Client: The target is a putative Se/S carrier protein-like domain-containing protein from Tissierella, possibly just one domain: MNKEVYGVATYKSTHHTIQAEGVFKEKGINFRTIPTPREITVSCGLAIIFPIDDLPKVEEIIDSNEINIDSIYKYTKNGSNNKAEKLR

My starting binder is this nanobody: QVQLVESGGGLVQAGGSLRLSCTASGYTSGITLMAWYRQAPGKERELVAAITREETAYYADSVKGRFTISRDNTKNTVSLQMDSLKPEDTAVYYCNALTRSGSLYSYYEFWGQGTQVTVSS

Co-folded model of the target and the binder:
Amino acid sequence: MNKEVYGVATYKSTHHTIQAEGVFKEKGINFRTIPTPREITVSCGLAIIFPIDDLPKVEEIIDSNEINIDSIYKYTKNGSNNKAEKLR
Amino acid sequence: QVQLVESGGGLVQAGGSLRLSCTASGYTSGITLMAWYRQAPGKERELVAAITREETAYYADSVKGRFTISRDNTKNTVSLQMDSLKPEDTAVYYCNALTRSGSLYSYYEFWGQGTQVTVSS
């Protein structure tokens, strides 16, 4: 059975999310800001969705301290049964 | 449809090494990301390593410096070289592949059957 899978970066505040948008844009990473999925228990209401293929690039940005990320999730949509799997 | 077949699991002493291999068949031209996950009894499955078509790799912190993921795009294989193995690495290891699903941010996901790795002290 095929499932749709997304990369989701979460932040402790909307300020950090907005800063990260600027960095993703500058680095040429395609992204979209979304409401944080309900399956993620972090309380900040905004998250960034990105192509999971870019996970290594996002890790490099985190390691260089250019963004203040909280966590990264693999978000799987399977009809009515969505799942968030924490990656870091 | 993509089919994934793992091999290379087994029993090894702590400090030893194993090499896992996974071969993809079917719609392999669409595969963008290949990965290894693992799941120990009573624990949630976790991502161990992932590698892009361009051979850029990601590693979980718990395996950095010990594990190496590699990919042969002509044979559609992904391998995981596991060195300095610890009892904590004992788990079923699953091969994973993603294909794009028509939008930039989503993928279809495929799993292998898993291969057991047991690290004894």

Where does it sit?

Consultant: It lies against the target's N-terminal stretch, the helical region from I52 to E59, and the strands bearing K74 and K83 to R88. Every structure and binding outcome here is a computed prediction, not a measurement. Numbering runs sequentially along each chain, without an antibody scheme.

Client: What about the binder mutations N96→S and S106→T, in CDR3?

Consultant: N96 only grazes target K74, as S106 does target E4. This candidate scores below the start. T106 rests against E4, while S96 has no lasting contact, which leaves the drop unexplained.

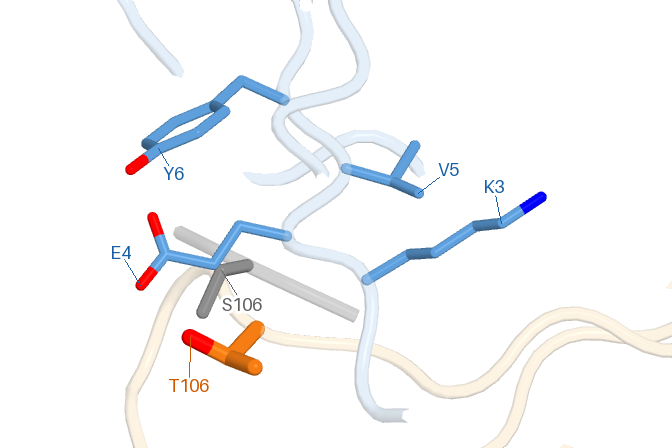
S106→T beside target K3, E4, V5 and Y6, with the old side chain gray, the new one orange and target residues blue. Each close-up shows one of several predicted models, with close polar atoms joined by dashes; the description keeps to bonds found in a majority of the models.

Client: And Y105→T with Y107→W?

Consultant: Both are in CDR3. Y105 lies against target Y6, I49, F50 and P51 and hydrogen-bonds to the F31 backbone. Y107 covers target V5 and P51 to D53, hydrogen-bonding to D53. The pair scores far below the start. No reliable pose emerges, so the blame cannot be divided.

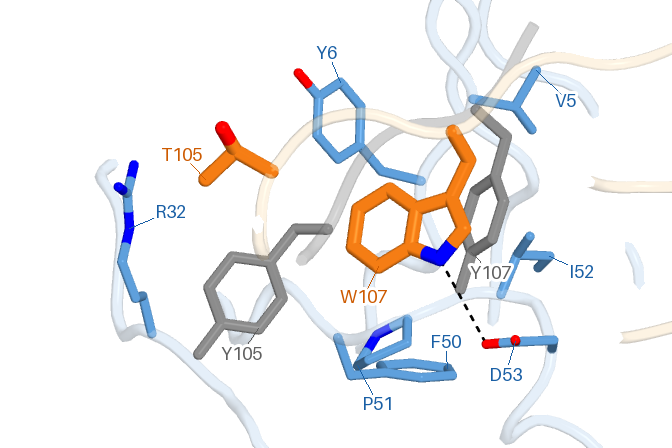
Y105→T and Y107→W among target V5, Y6 and F50 to D53.

Client: How do A57→L and L98→W fare?

Consultant: A57 in CDR2 brushes target P56, and L98 in CDR3 leans on target I52. Together the mutations are expected to reduce affinity sharply, and the binder's placement becomes uncertain. Either larger side chain might crowd the interface.

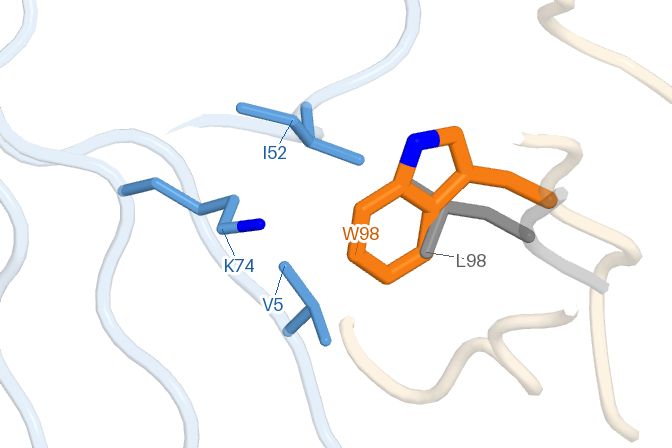
L98→W near target V5, I52 and K74.

Client: What about Y105→T alone?

Consultant: That removes the ring lying against target Y6 and I49 to P51, and it scores below the start. T105 still touches Y6 and P51, and hydrogen-bonds to target Y6 and the V5 backbone, but loses I49, F50 and F31. Threonine is probably too small to cover this largely hydrophobic patch. The milder loss suggests Y107→W added to the earlier damage.

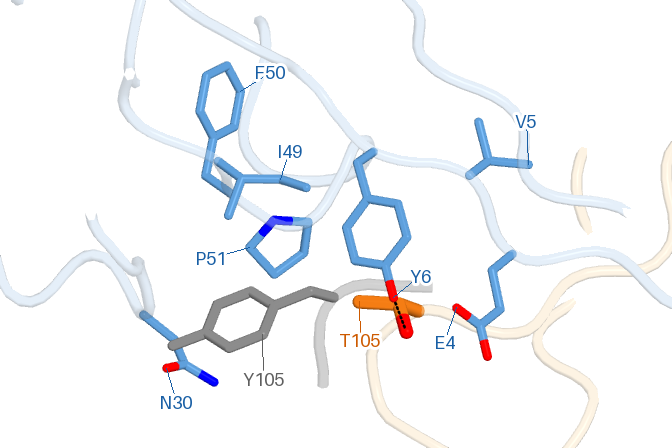
Y105→T beside target V5, Y6 and I49 to P51.

Client: What happens with E109→K?

Consultant: E109, in CDR3, forms a salt bridge with target K74. Reversing its charge is expected to reduce affinity greatly. There is no dependable pose, but a lysine facing another lysine would plausibly turn attraction into repulsion.

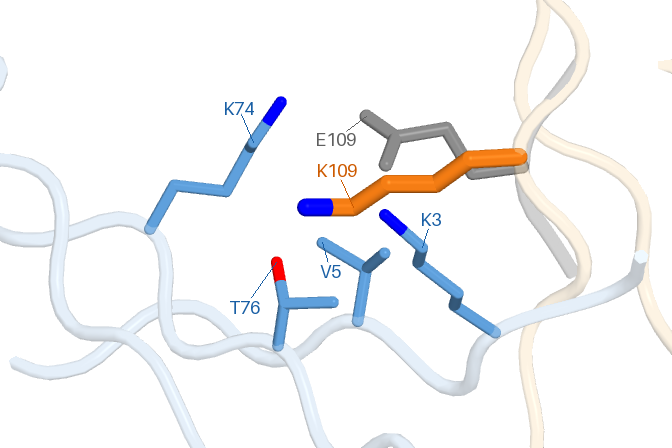
E109→K laid onto the earlier design's pose, near target K3, V5, K74 and T76.

Client: And next door, Y108→M?

Consultant: Y108 rests on target N2. The candidate scores about level with the start, which remains the running best. Methionine keeps that contact, so the ring seems dispensable. Elsewhere, binder D61 gains a salt bridge to target R88.

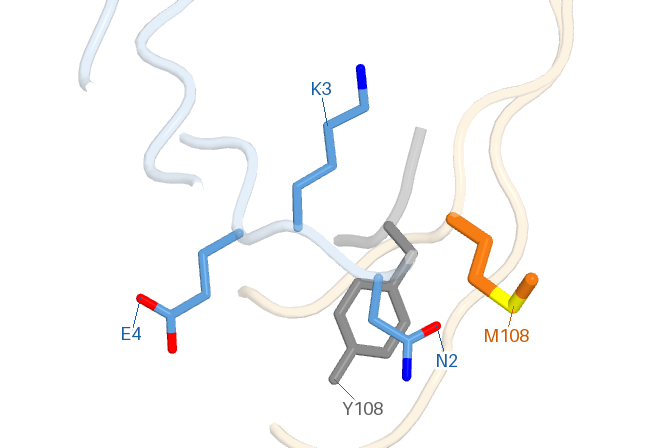
Y108→M beside target N2, K3 and E4.

Client: How about Y58→T in CDR2?

Consultant: Y58 lies along target L55, P56 and E59 and hydrogen-bonds to the L87 backbone. Predicted affinity is essentially unchanged. Threonine keeps the helix contacts without the hydrogen bond, suggesting that bond contributes little.

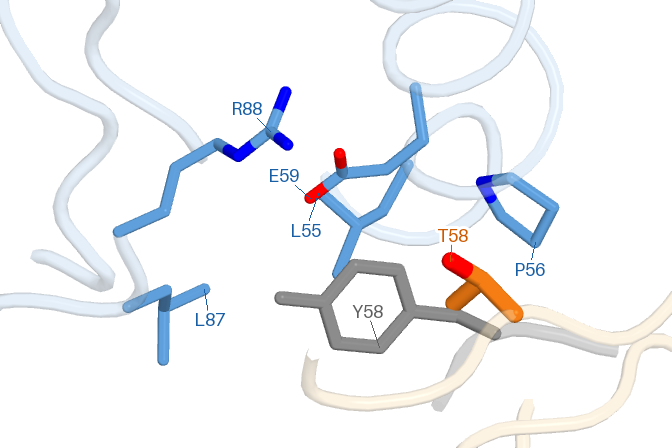
Y58→T among target L55, P56, E59, L87 and R88.

Client: What does R100→Y do?

Consultant: R100, in CDR3, makes a salt bridge with target D53. The mutation is expected to reduce affinity. Tyrosine finds no stable partner, binder T32 loses its hydrogen bond to D53, and binder Y107 leaves target V5. A neutral ring apparently cannot replace the charge pairing.

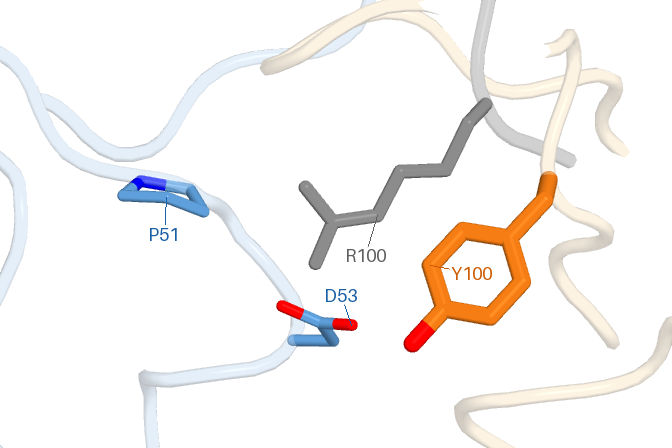
R100→Y near target P51 and D53.

Client: And Y107→V?

Consultant: The tyrosine spans target V5 and P51 to D53. This candidate scores roughly the same as the start and is not kept. Valine touches only V5, so the ring and its hydrogen bond may matter less than their reach suggests.

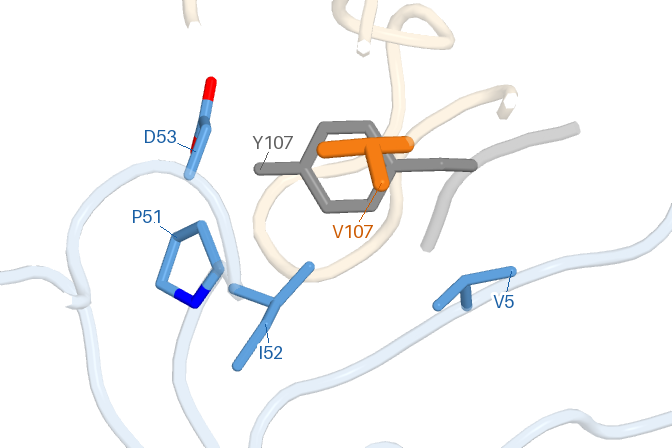
Y107→V beside target V5, P51, I52 and D53.

Client: What about S106→L with Y107→W?

Consultant: S106 skims target E4, while Y107 sits between target V5 and D53. The result scores far below the start, with no trustworthy pose. Tryptophan at 107 has now appeared in two large losses and may be too bulky, though neither candidate isolates it.

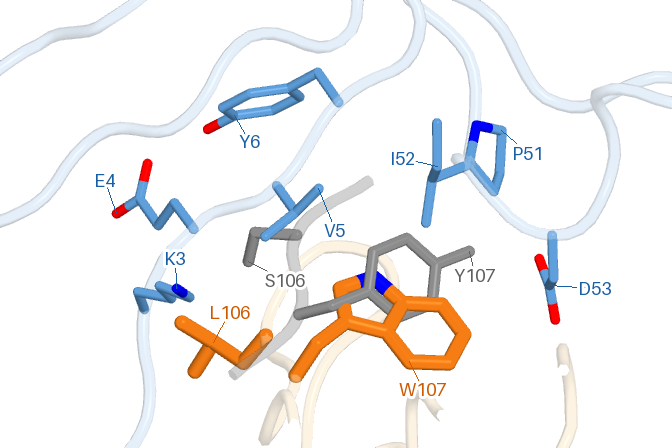
S106→L and Y107→W among target K3 to Y6 and P51 to D53.

Client: And E109→W?

Consultant: This replaces the acid paired with target K74 by a large neutral ring. It scores far below the start, and the binder cannot be placed reliably. Since lysine and tryptophan both fare badly, losing the negative charge is the likeliest shared cause.

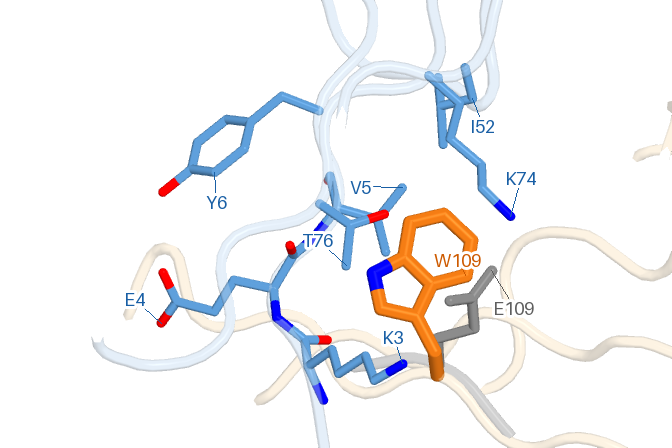
E109→W laid onto the earlier design's pose, near target K3, V5, I52 and K74.

Client: How about T56→S with S106→T?

Consultant: T56 in CDR2 rests on target P56, and S106 hardly reaches target E4. This pair scores above the start and becomes the running best. S56 keeps P56, T106 settles against E4, and binder Y105 picks up target R32. Fuller contact with E4 may help, but S106→T also appeared in a losing pair, so neither mutation earns sole credit.

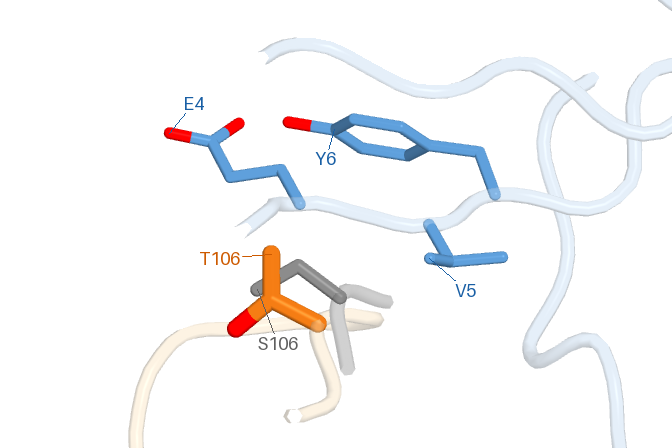
S106→T beside target E4, V5 and Y6.

Client: On that background, what does Y108→D do?

Consultant: Y108 still sits on target N2. Aspartate is expected to reduce affinity. It only brushes target M1 and N2, and binder T106 shifts from target E4 to N2. As methionine was tolerated, this position probably prefers a sizeable, uncharged side chain.

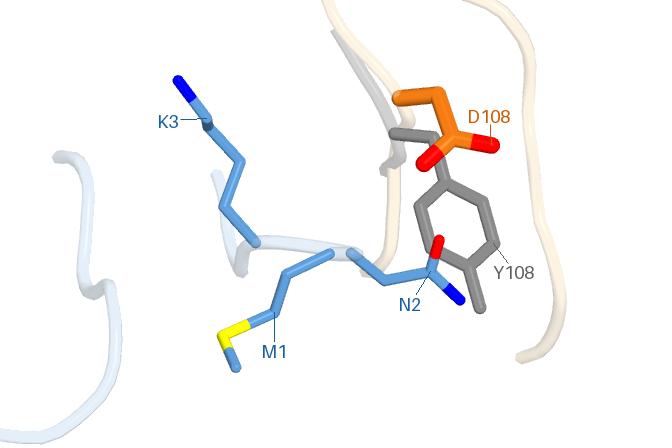
Y108→D near target M1, N2 and K3.

Client: And T106→M?

Consultant: T106 contacts target E4. Methionine scores above the running best and is carried forward. It stretches across target N2, K3 and E4, while binder Y105 gains a backbone hydrogen bond with target V5 and gives up R32 and I49. A long, flexible side chain can lie along the carbon portions of polar residues, which may seat CDR3 against this strand.

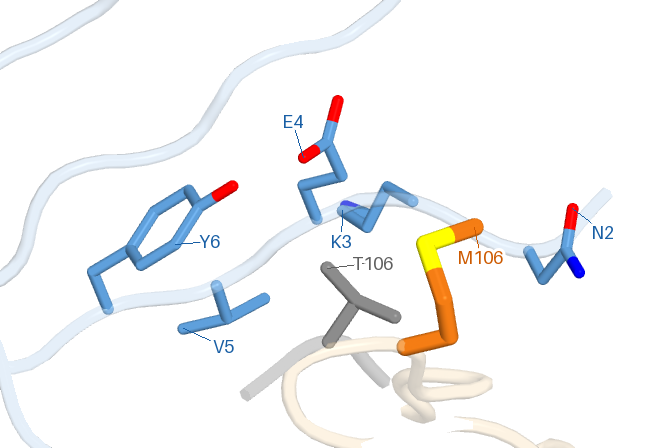
T106→M alongside target N2 to Y6.

Client: What about A57→T with M106→I?

Consultant: A57 barely meets target P56, and M106 spans target N2 to E4. The candidate scores below the running best. T57 remains peripheral, I106 reaches only E4, and binder S101 and Y108 lose contacts with target N2 and M1, respectively. Isoleucine's shorter, branched shape is a plausible cause, though A57→T may contribute.

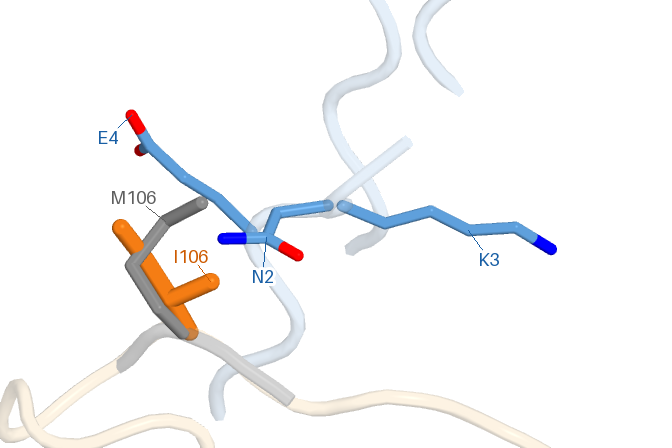
M106→I beside target N2, K3 and E4.

Client: And Y59→N with S101→N?

Consultant: Y59 in CDR2 has no persistent target contact, while S101 in CDR3 hydrogen-bonds to target N2. The pair is expected to reduce affinity. N101 keeps the bond and N59 stays unengaged, so the contacts offer no explanation.

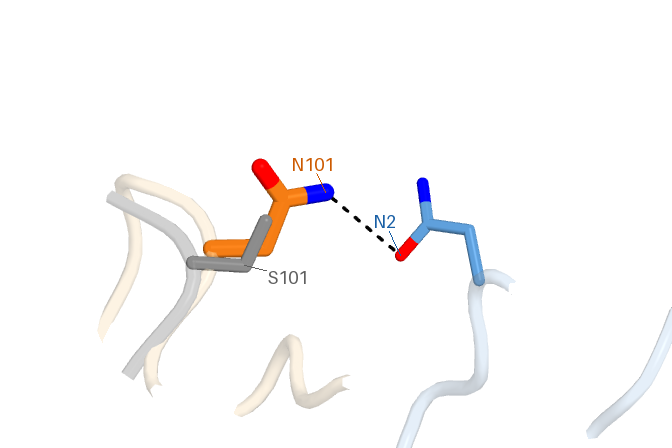
S101→N beside target N2.

Client: How do L98→I and Y107→H fare?

Consultant: L98 now just grazes target I52. Y107 contacts target V5, I52 and D53, hydrogen-bonding to D53 and the K3 backbone. This candidate scores far below the running best. I98 still grazes I52, and H107 keeps I52 and D53 but trades K3 and V5 for target P51. Binder S101 and Y105 also lose their bonds to target N2 and V5. CDR3 seems to loosen from the N-terminal strand, through either mutation or both.

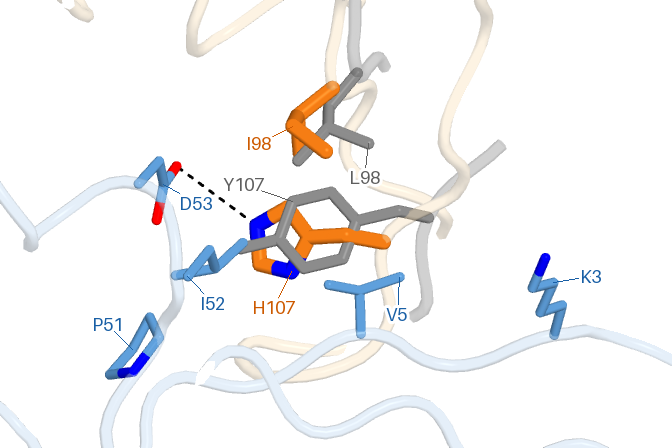
L98→I and Y107→H among target K3, V5 and P51 to D53.

Client: What about T32→V in CDR1?

Consultant: T32 hydrogen-bonds to target D53. Swapping its hydroxyl for a methyl is expected to enhance affinity, giving a new running best. V32 rests against D53, while binder framework residues Y37 and R45 gain hydrogen bonds to target E85 and K83, respectively. Some contacts with target P56 and L87 disappear. The benefit may come from this wider resettling more than from valine's own contact.

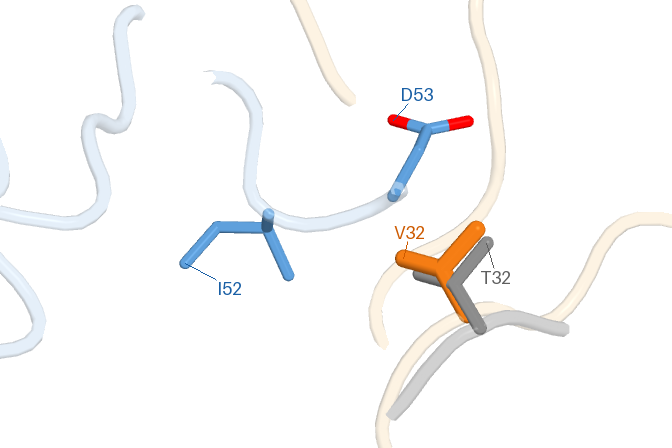
T32→V near target I52 and D53, with the old binder laid onto the new pose.

Client: Which design is best overall?

Consultant: The one carrying T32→V, T56→S and S106→M, the last reached through threonine. It scores far above the start, with a confidently predicted interface. Its sequence is: QVQLVESGGGLVQAGGSLRLSCTASGYTSGIVLMAWYRQAPGKERELVAAITREESAYYADSVKGRFTISRDNTKNTVSLQMDSLKPEDTAVYYCNALTRSGSLYMYYEFWGQGTQVTVSS

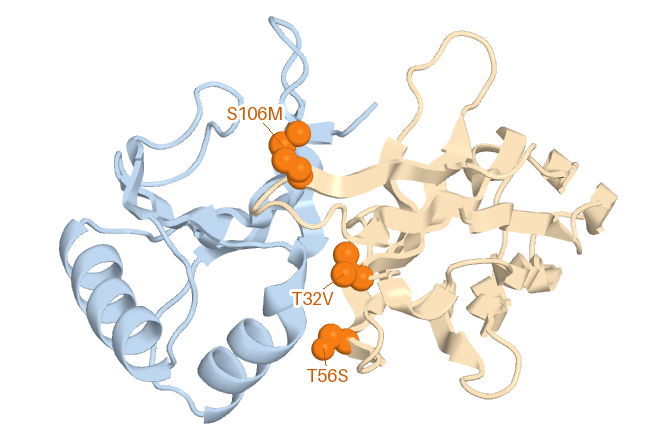
The whole final complex, with the target pale blue, the binder pale orange and side chains that differ from the start as orange spheres.

Client: So what does this target want from a binder?

Consultant: The predictions favor a CDR3 with complementary charges: E109 facing target K74 and K3, and R100 facing target D53. They also favor tyrosine at binder position 105, over target Y6, F50 and P51, and a long, flexible methionine at 106 along target N2 to E4. In CDR1, valine is preferred to threonine at 32. Serine at binder position 56 is retained without separate evidence of benefit. In the starting binder, threonine at 58, valine at 107 and methionine at 108 are each tolerated.

The predictions argue against removing either charge, shrinking 105 to threonine or placing aspartate at 108. Tryptophan or histidine at 107, isoleucine at 106 and replacements for binder L98 also look risky, although that evidence comes only from paired mutations.